Substitutions in a minibinder against an Anaerolineales translational machinery protein

The target, a translational machinery protein from an Anaerolineales bacterium (possibly just one domain of it): MTHSLRRIAIWIDQREAIVAVFSGDRLRKEEEIFSDIDQETHHKKWTRNHIQAHKHEHLKHFYEEVVQHFGPADEILILGPGQAKHELHHHVEHHKGLKGKVTAVENVGKMSETELVAHATTFFKLDQHVFQK

The starting binder, 89 residues long: QPGKETYEDPNYIVYVDYPLSDDNSLSLNMYADFDLDGLVDAEADLYDANGDGVFEVLEFYAYDEAEREAQLRTMLRAARRIERRILAQ

Predicted complex (target, then binder):
Amino acid sequence: MTHSLRRIAIWIDQREAIVAVFSGDRLRKEEEIFSDIDQETHHKKWTRNHIQAHKHEHLKHFYEEVVQHFGPADEILILGPGQAKHELHHHVEHHKGLKGKVTAVENVGKMSETELVAHATTFFKLDQHVFQK
Amino acid sequence: QPGKETYEDPNYIVYVDYPLSDDNSLSLNMYADFDLDGLVDAEADLYDANGDGVFEVLEFYAYDEAEREAQLRTMLRAARRIERRILAQ
Repeated sequence: MTHSLRRIAIWIDQREAIVAVFSGDRLRKEEEIFSDIDQETHHKKWTRNHIQAHKHEHLKHFYEEVVQHFGPADEILILGPGQAKHELHHHVEHHKGLKGKVTAVENVGKMSETELVAHATTFFKLDQHVFQK
Repeated sequence: QPGKETYEDPNYIVYVDYPLSDDNSLSLNMYADFDLDGLVDAEADLYDANGDGVFEVLEFYAYDEAEREAQLRTMLRAARRIERRILAQ
């Protein structure tokens, strides 16, 4: 029996994450995970420092949720436009089963789910026939 | 920890956090106080993929919807000026 490598690609910012899970050459699932950070901080006006403190604590929980959604991994690609990709990378490195599995953290702007899957297929060097639906 | 800048105008202040990065991209987390009462009136997350002063608006929130477009324009102008300061360092 041949073991299929589990590869994860994530596009992330502070408000959402798109997670694509590959087993071998096959896309197994594709999920969007949303942060509710704006609901908590946009209820009333705050000072800058209060907004930043709330975001920090809320985003820690959001990153944990993202990690729980993708589960075990042999290789992880993290993409995104701001600090969230670096913060997620840091968070992942503190998970024992995931430490050392992040292959790249790339600076990219907004991506669709389709764009993420295409980018990840190229990055992971997968058989592209599998993703024609 | 991110770098910090402040854009000050006689009528408003914009606080800017930006990640320290070794590529040409710049991401700005911006918080504007448009009536100088110490409270944030608008927030923006802006992204410039190559440092050319053209920002993608990743997120923008204004507590006063009637002021949304004017405040976004103001924050984009501030972002371009802040970027020039950051890149001159």

The site was rich in basic side chains. At one side, the target's loop from Lys44 to Thr47 led into a helix bearing Arg48, Ile51, Gln52 and Lys55, with Arg15, Asp38 and His42 nearby. At the other lay Pro81 to His86 and Asn107 to Lys110. The binder met this surface with its strands and their connecting loops.

All structures and binding outcomes here were computational estimates, and none was measured. Each mutant was made from the best design up to that point, the incumbent, and compared with it. Substitutions always refer to the binder.

1. Pro2→Lys left predicted affinity about unchanged. The proline had only grazed the target's Gln83, whereas the longer lysine lay against it. A flexible contact so near the binder's terminus was probably worth little, and the starting design remained the incumbent.

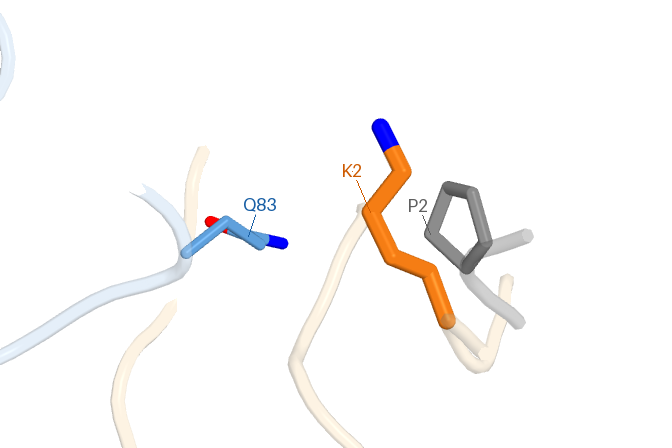
Pro2→Lys beside the target's Gln83, with the old side chain in gray, the new one in orange and target residues in blue. The close-ups each come from a single predicted structure, whose polar contacts are dashed; only those that persist from model to model count as bonds in the text.

2. With Tyr63→Val, predicted affinity held roughly steady. This loop tyrosine had hydrogen-bonded to the target backbone at Thr41 and Lys44 and rested against His42, Lys44 and Lys45. Valine kept only the Lys45 contact. Among other adjustments, the binder's Asp35 and Asp37 formed salt bridges with that lysine, which may have offset the loss. The valine was not kept.

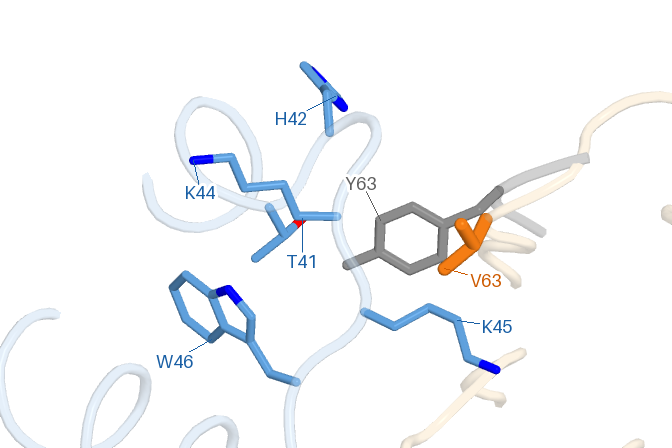
Tyr63→Val with the target's Thr41, His42, Lys44, Lys45 and Trp46.

3. Tyr63→Ala also made no real difference to predicted affinity. Alanine hardly reached the target's Lys45, but the same bridges from binder Asp35 and Asp37 appeared. Despite its extensive contacts, the tyrosine seemed replaceable, though with nothing gained it stayed in place.

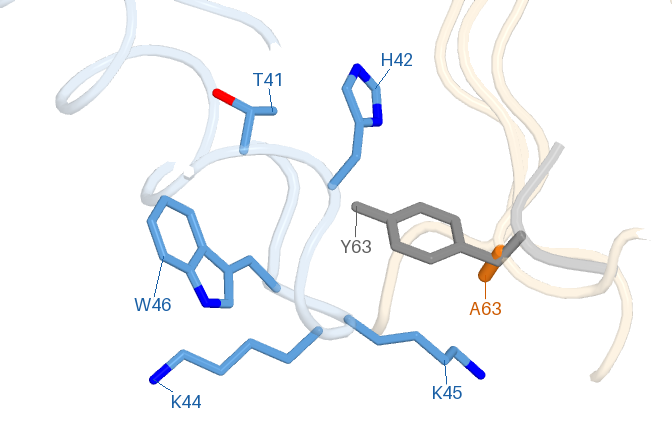
Tyr63→Ala with the target's Thr41, His42 and Lys44 to Trp46.

4. Predicted affinity fell steeply with Tyr18→Thr + Val40→Asp, and the complex could no longer be modelled reliably. Strand residue Tyr18 had made no consistent target contact. Val40, in a loop, had shared a backbone hydrogen bond with the target's Trp46 while its side chain sat against Arg48 and Ile51. A carboxylate would be a poor partner for Ile51, but losing Tyr18 could also have disturbed the binder's fold, so the cause was unresolved. The pair was discarded.

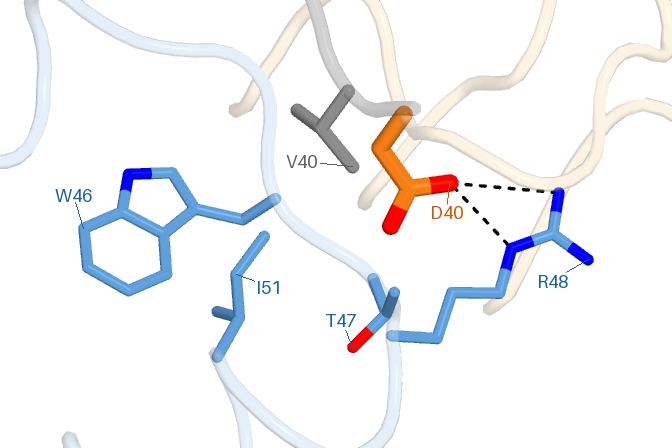
Val40→Asp with the target's Trp46, Thr47, Arg48 and Ile51.

5. Tyr47→Phe + Glu56→Gln increased predicted affinity. On the fourth strand, Tyr47 had covered the target's Pro81, Val108 and Gly109, and phenylalanine did the same while also reaching Asn107. Position 56, on the fifth strand, only brushed the target's Gly109 and Lys110 before and after. Shedding a hydroxyl plausibly suited that largely nonpolar patch, but neither substitution was tested alone. Both passed into the new incumbent.

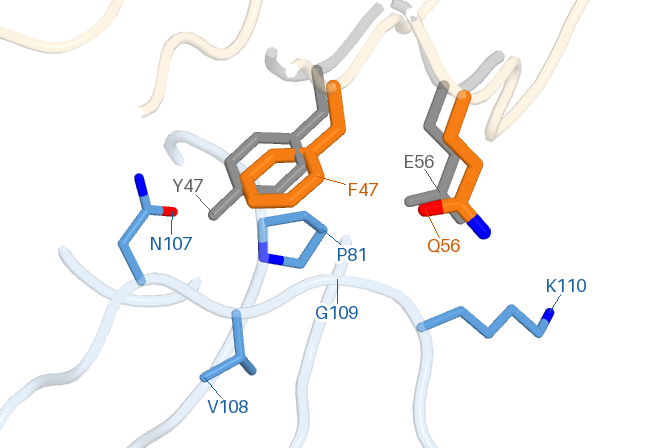
Tyr47→Phe + Glu56→Gln with the target's Pro81 and Asn107 to Lys110.

6. For Glu59→Phe, predicted affinity rose sharply. This fifth-strand glutamate had formed a salt bridge with the target's Arg15, but had also sat close to the like-charged Asp38. Phenylalanine lay across Arg15, Asp38 and His42. The binder's Glu43 gave up its hydrogen bond to His42 and bridged to Arg15, itself coming near Asp38, while binder Gln56 gained a hydrogen bond to the backbone of target Lys110. The likely benefit was a broad, uncharged ring against arginine and histidine, with neighbouring acids still pairing with the arginine. Phe59 was carried forward.

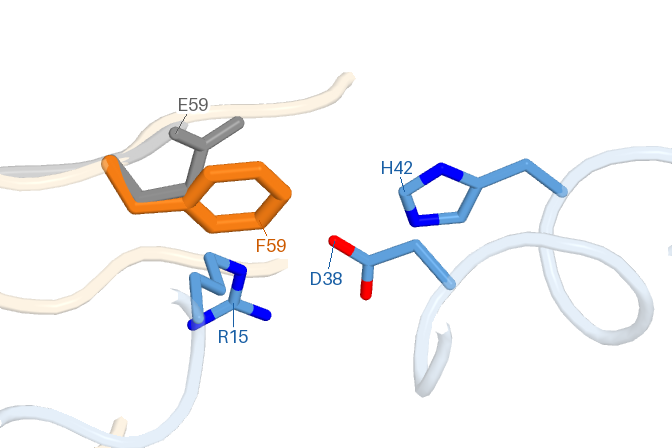
Glu59→Phe among the target's Arg15, Asp38 and His42.

7. Tyr31→Glu + Tyr61→Lys brought a large decrease in predicted affinity. Tyr31, on the third strand, had leaned on the target's Arg48 and Gln52 and hydrogen-bonded to Lys55. Glutamate bridged to Arg48 and bonded to Gln52 but lost Lys55. Tyr61, on the fifth strand, had rested on the target's His42 and bonded to its backbone, whereas lysine scarcely met it. The binder shifted on the target, and its Asp17 let go of Gln52. Either missing ring could have been responsible, and both tyrosines were retained.

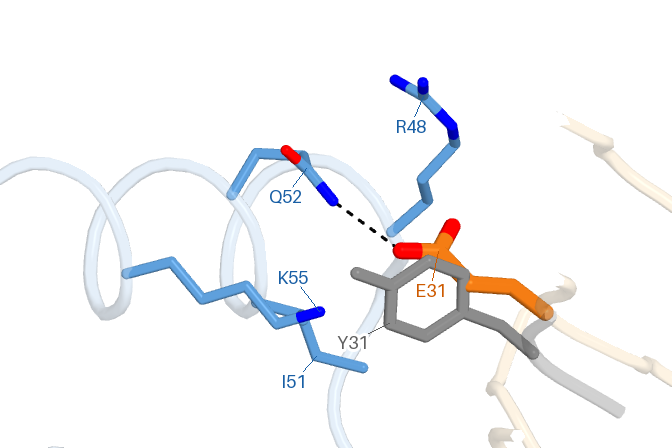
Tyr31→Glu with the target's Arg48, Ile51, Gln52 and Lys55.

8. Pro2→Lys, now made on the incumbent carrying Phe47, Gln56 and Phe59, left predicted affinity essentially level. The proline had no consistent partner here, and lysine again reached the target's Gln83. The binder's Lys4 also moved away from the like-charged target Arg48. Neither change appeared to count for much, and the proline stayed.

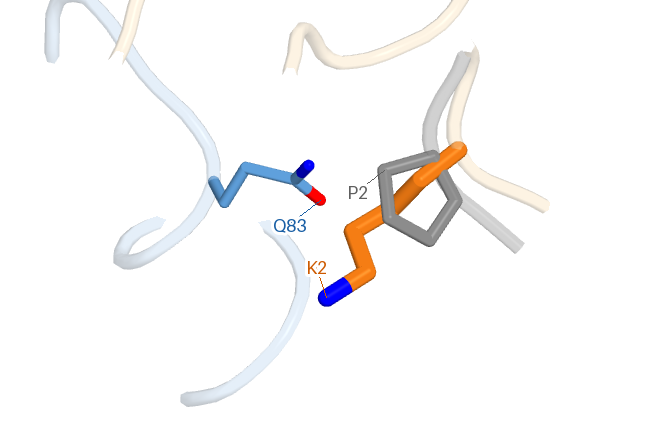
Pro2→Lys next to the target's Gln83.

9. Predicted affinity dropped a long way with Gln56→Arg. Glutamine had hydrogen-bonded to the backbone of the target's Lys110, while arginine found no lasting contact. That bond alone seemed too little to explain the fall, since glutamine had already done well without it in mutant 5. A positive charge near Lys110 may have been unwelcome, although no direct clash appeared. Gln56 was kept.

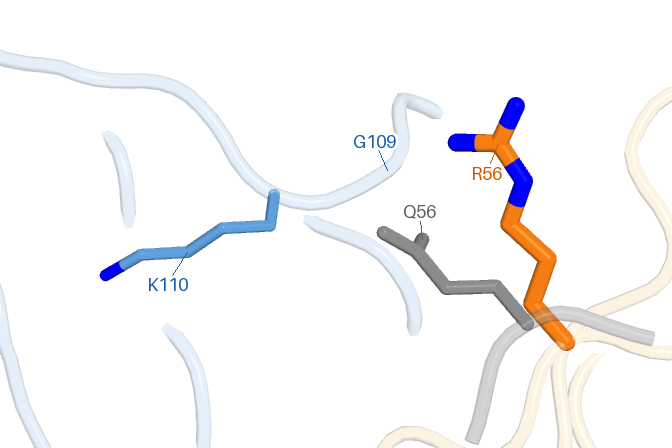
Gln56→Arg near the target's Gly109 and Lys110.

10. Asp45→Glu caused predicted affinity to fall heavily. The fourth-strand aspartate had formed a salt bridge with the target's Arg15. Glutamate preserved it, but the extra methylene brought its charge near the target's Asp13. The binder moved as well: its Tyr15 went from target Arg48 to Gln52, its Ile13 settled on Arg48, and its Asp17 lost the bond to Gln52. The shorter acid apparently reached the arginine without approaching Asp13, and it remained in the incumbent.

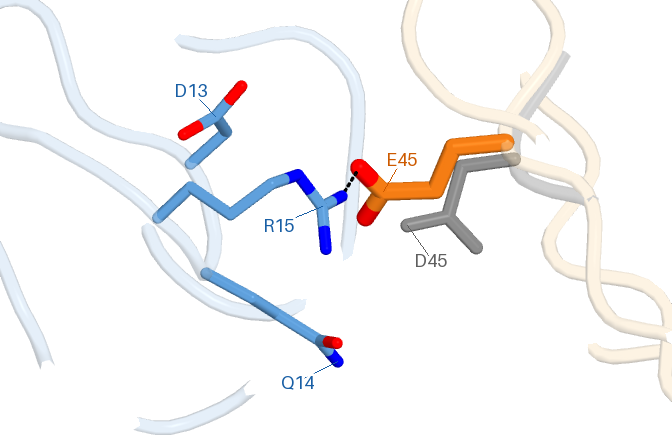
Asp45→Glu with the target's Asp13, Gln14 and Arg15.

11. Under Leu39→Tyr + Phe59→Asp, predicted affinity decreased. In the loop at position 39, tyrosine lay along the target's Lys45, Trp46 and Thr47 just as leucine had. Aspartate at 59 gave up the ring's contacts with target Asp38 and His42 and recreated the original glutamate's situation, bridged to Arg15 but close to Asp38. That made position 59 the likelier cause, though the tyrosine's effect was not isolated. Neither was adopted.

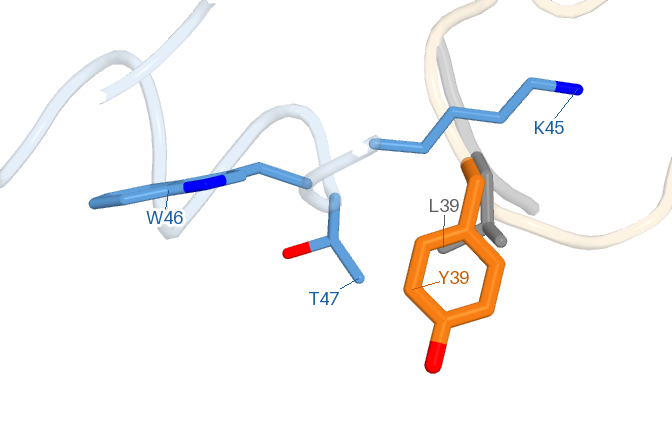
Leu39→Tyr along the target's Lys45, Trp46 and Thr47.

12. Leu58→Asp lowered predicted affinity. The fifth-strand leucine had sat against the target's Pro81. Aspartate made only glancing contact with Pro81 and Lys110, formed no salt bridge, and the bond from binder Gln56 to the Lys110 backbone disappeared. The proline ring presumably preferred a hydrocarbon neighbour, so Leu58 stayed.

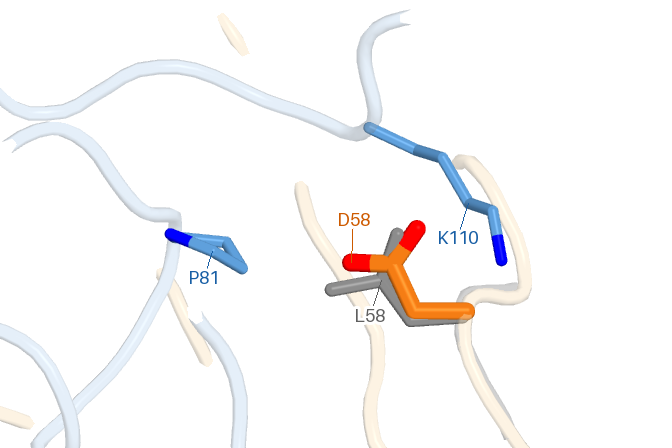
Leu58→Asp with the target's Pro81 and Lys110.

13. With Phe59→Val, predicted affinity fell markedly. Valine still touched the target's Arg15 but did not extend to Asp38 or His42, and the binder's Glu43 and Asp45 both lost their bridges to Arg15. Being nonpolar was evidently not enough here. Valine offered neither the ring's coverage nor the charge pairing of glutamate and aspartate, which may explain the size of the fall. The incumbent kept Phe59.

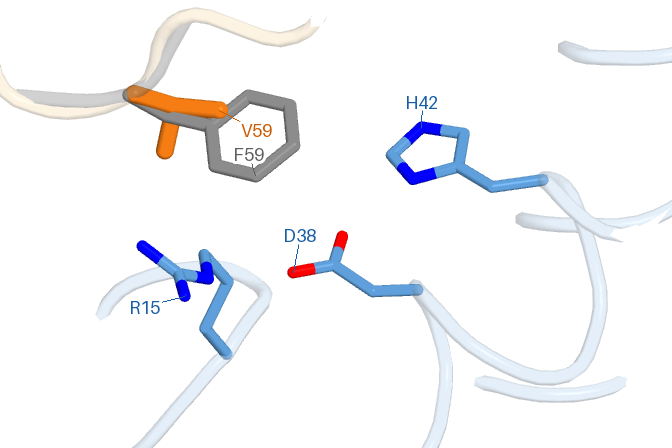
Phe59→Val with the target's Arg15, Asp38 and His42.

14. Predicted affinity rose with Ser25→Ala. This loop serine had hydrogen-bonded to the target's Asn107, and alanine had no consistent target contact. The gains came from the binder's nearby Asp22, which now bridged to target Lys85, hydrogen-bonded to His86 and rested on Asn107. Releasing the serine's bond may have let the loop settle into a better position. Binder Gln56 lost its bond to target Lys110, and Phe59 its contact with Asp38, so neither seemed essential. This mutant became the incumbent.

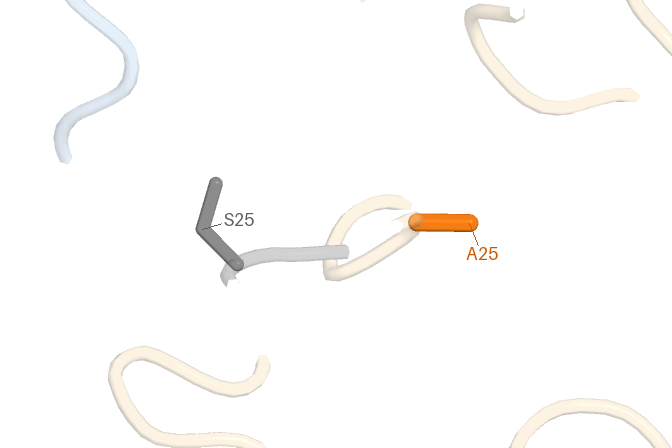
Ser25→Ala, with the old binder overlaid on the new pose and no target residue near enough to draw.

15. Tyr15→Trp + Ser21→Glu decreased predicted affinity greatly. On the second strand, Tyr15 had lain against the target's Arg48, while tryptophan met Gln52 and Gln83 instead. Loop residue Ser21 had hydrogen-bonded to the target's His86, and glutamate found no partner. The binder changed position, its Asp17 leaving target Gln52 and its Pro19 leaving Gly82 and Gln83. This mutant alone could not separate the two substitutions, and it was set aside.

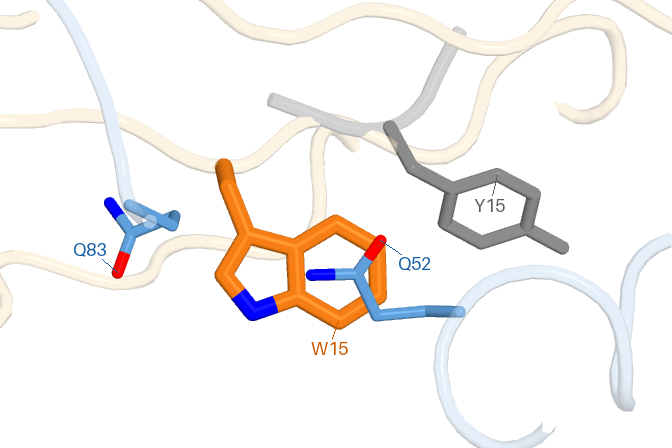
Tyr15→Trp with the target's Gln52 and Gln83, the old binder overlaid on the new pose.

16. After Lys4→Glu, predicted affinity was down substantially. Locally the swap looked attractive, since a first-strand lysine near the target's Arg48 became a salt-bridge partner for it. However, binder Tyr15 again moved from Arg48 to Gln52, Ile13 took its place, and Asp17 and Pro19 lost target Gln52 and Gly82 respectively. The new attraction may have drawn the arginine out of an arrangement that served the wider interface better. Lys4 was retained.

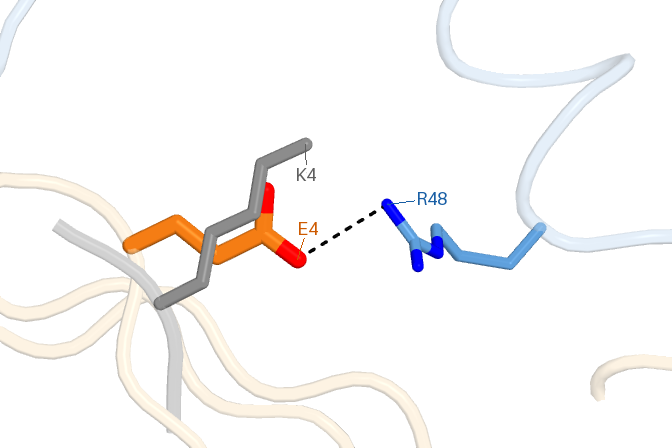
Lys4→Glu facing the target's Arg48.

17. Ser21→Glu by itself produced a steep fall in predicted affinity. As in mutant 15, the hydrogen bond to the target's His86 vanished with nothing to replace it. The binder shifted, again losing its Asp17 bond to target Gln52 and its Tyr15 contact with Arg48. A long acid probably did not fit where the small hydroxyl had. This substitution was enough to account for a fall like that of mutant 15, leaving the effect of Trp15 unknown. Ser21 stayed.

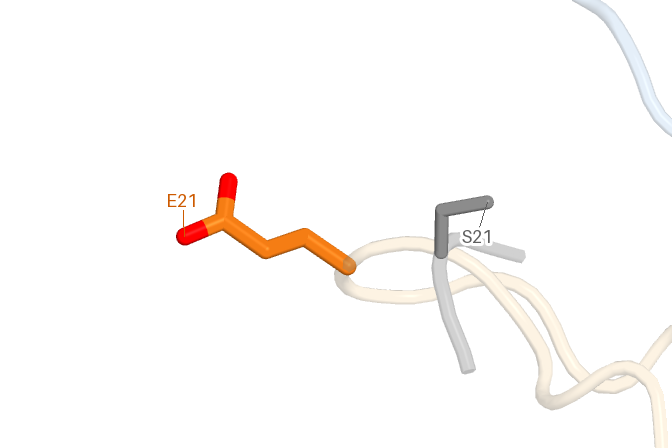
Ser21→Glu, with the old binder overlaid on the new pose and no target residue within drawing range.

18. Predicted affinity decreased sharply for Tyr31→Phe. The ring still lay against the target's Arg48 and Ile51, but without a hydroxyl it could not hydrogen-bond to Lys55. Farther away, binder Ser21 and Asp22 lost their bonds to target His86, and Asp22 its bridge to Lys85. The hydroxyl may have helped hold the whole binder in register, consistent with mutant 7, which also lost the Lys55 bond. The tyrosine was kept.

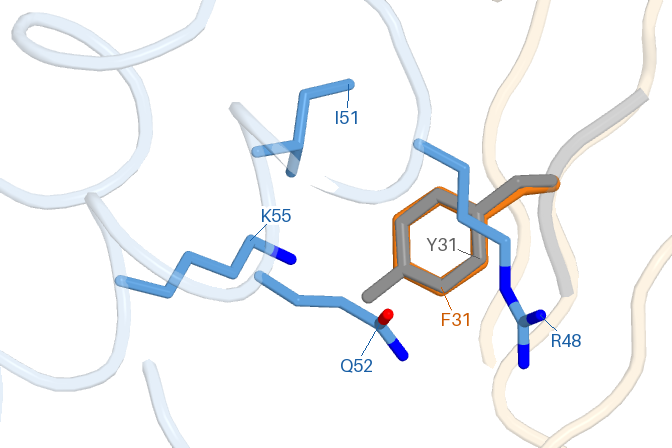
Tyr31→Phe with the target's Arg48, Ile51, Gln52 and Lys55.

The best design overall was mutant 14, carrying Ser25→Ala + Tyr47→Phe + Glu56→Gln + Glu59→Phe. Its interface was modelled with confidence, and its predicted affinity had risen far above that of the start.

Its sequence: QPGKETYEDPNYIVYVDYPLSDDNALSLNMYADFDLDGLVDAEADLFDANGDGVFQVLFFYAYDEAEREAQLRTMLRAARRIERRILAQ

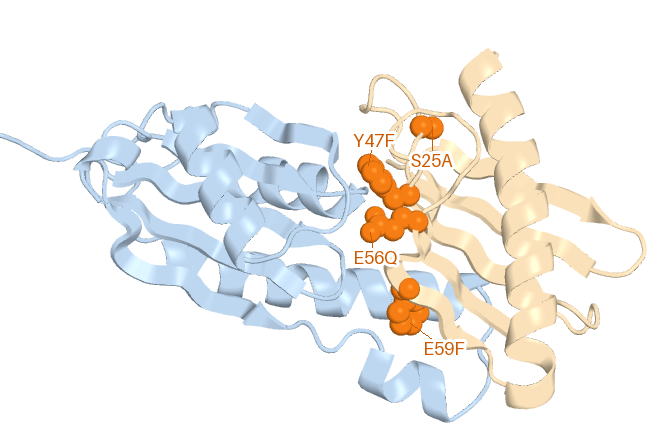
The whole final complex, with the target in pale blue, the binder in pale orange and the side chains that differ from the start as orange spheres.

For this target, the predictions favored a phenylalanine at binder position 59 over the target's Arg15 and His42, with the short acid Asp45 paired to that arginine. Against the target's helix they favored Tyr31, with its hydroxyl reaching Lys55. Val40 sat alongside on target Arg48 and Ile51, though it was never changed alone. Around the target's Pro81 they favored nonpolar Leu58 and, as a pair, Phe47 with neutral Gln56. In the binder loop facing target Lys85 and His86, the preferred arrangement was a small hydroxyl at 21 and alanine at 25, with Asp22 engaging both target residues. Binder positions 2 and 63 tolerated the replacements tried.

The predictions disfavored arginine at binder position 56, valine at 59, phenylalanine at 31 and a longer acid at 45. They also argued against adding acids simply because the site was basic, since those at 4, 21 and 58 all lowered predicted affinity. Several of the largest falls came with binder Asp17 leaving target Gln52 and binder Ile13 moving onto Arg48, so a new salt bridge was best judged by whether the rest of the modelled interface stayed in place.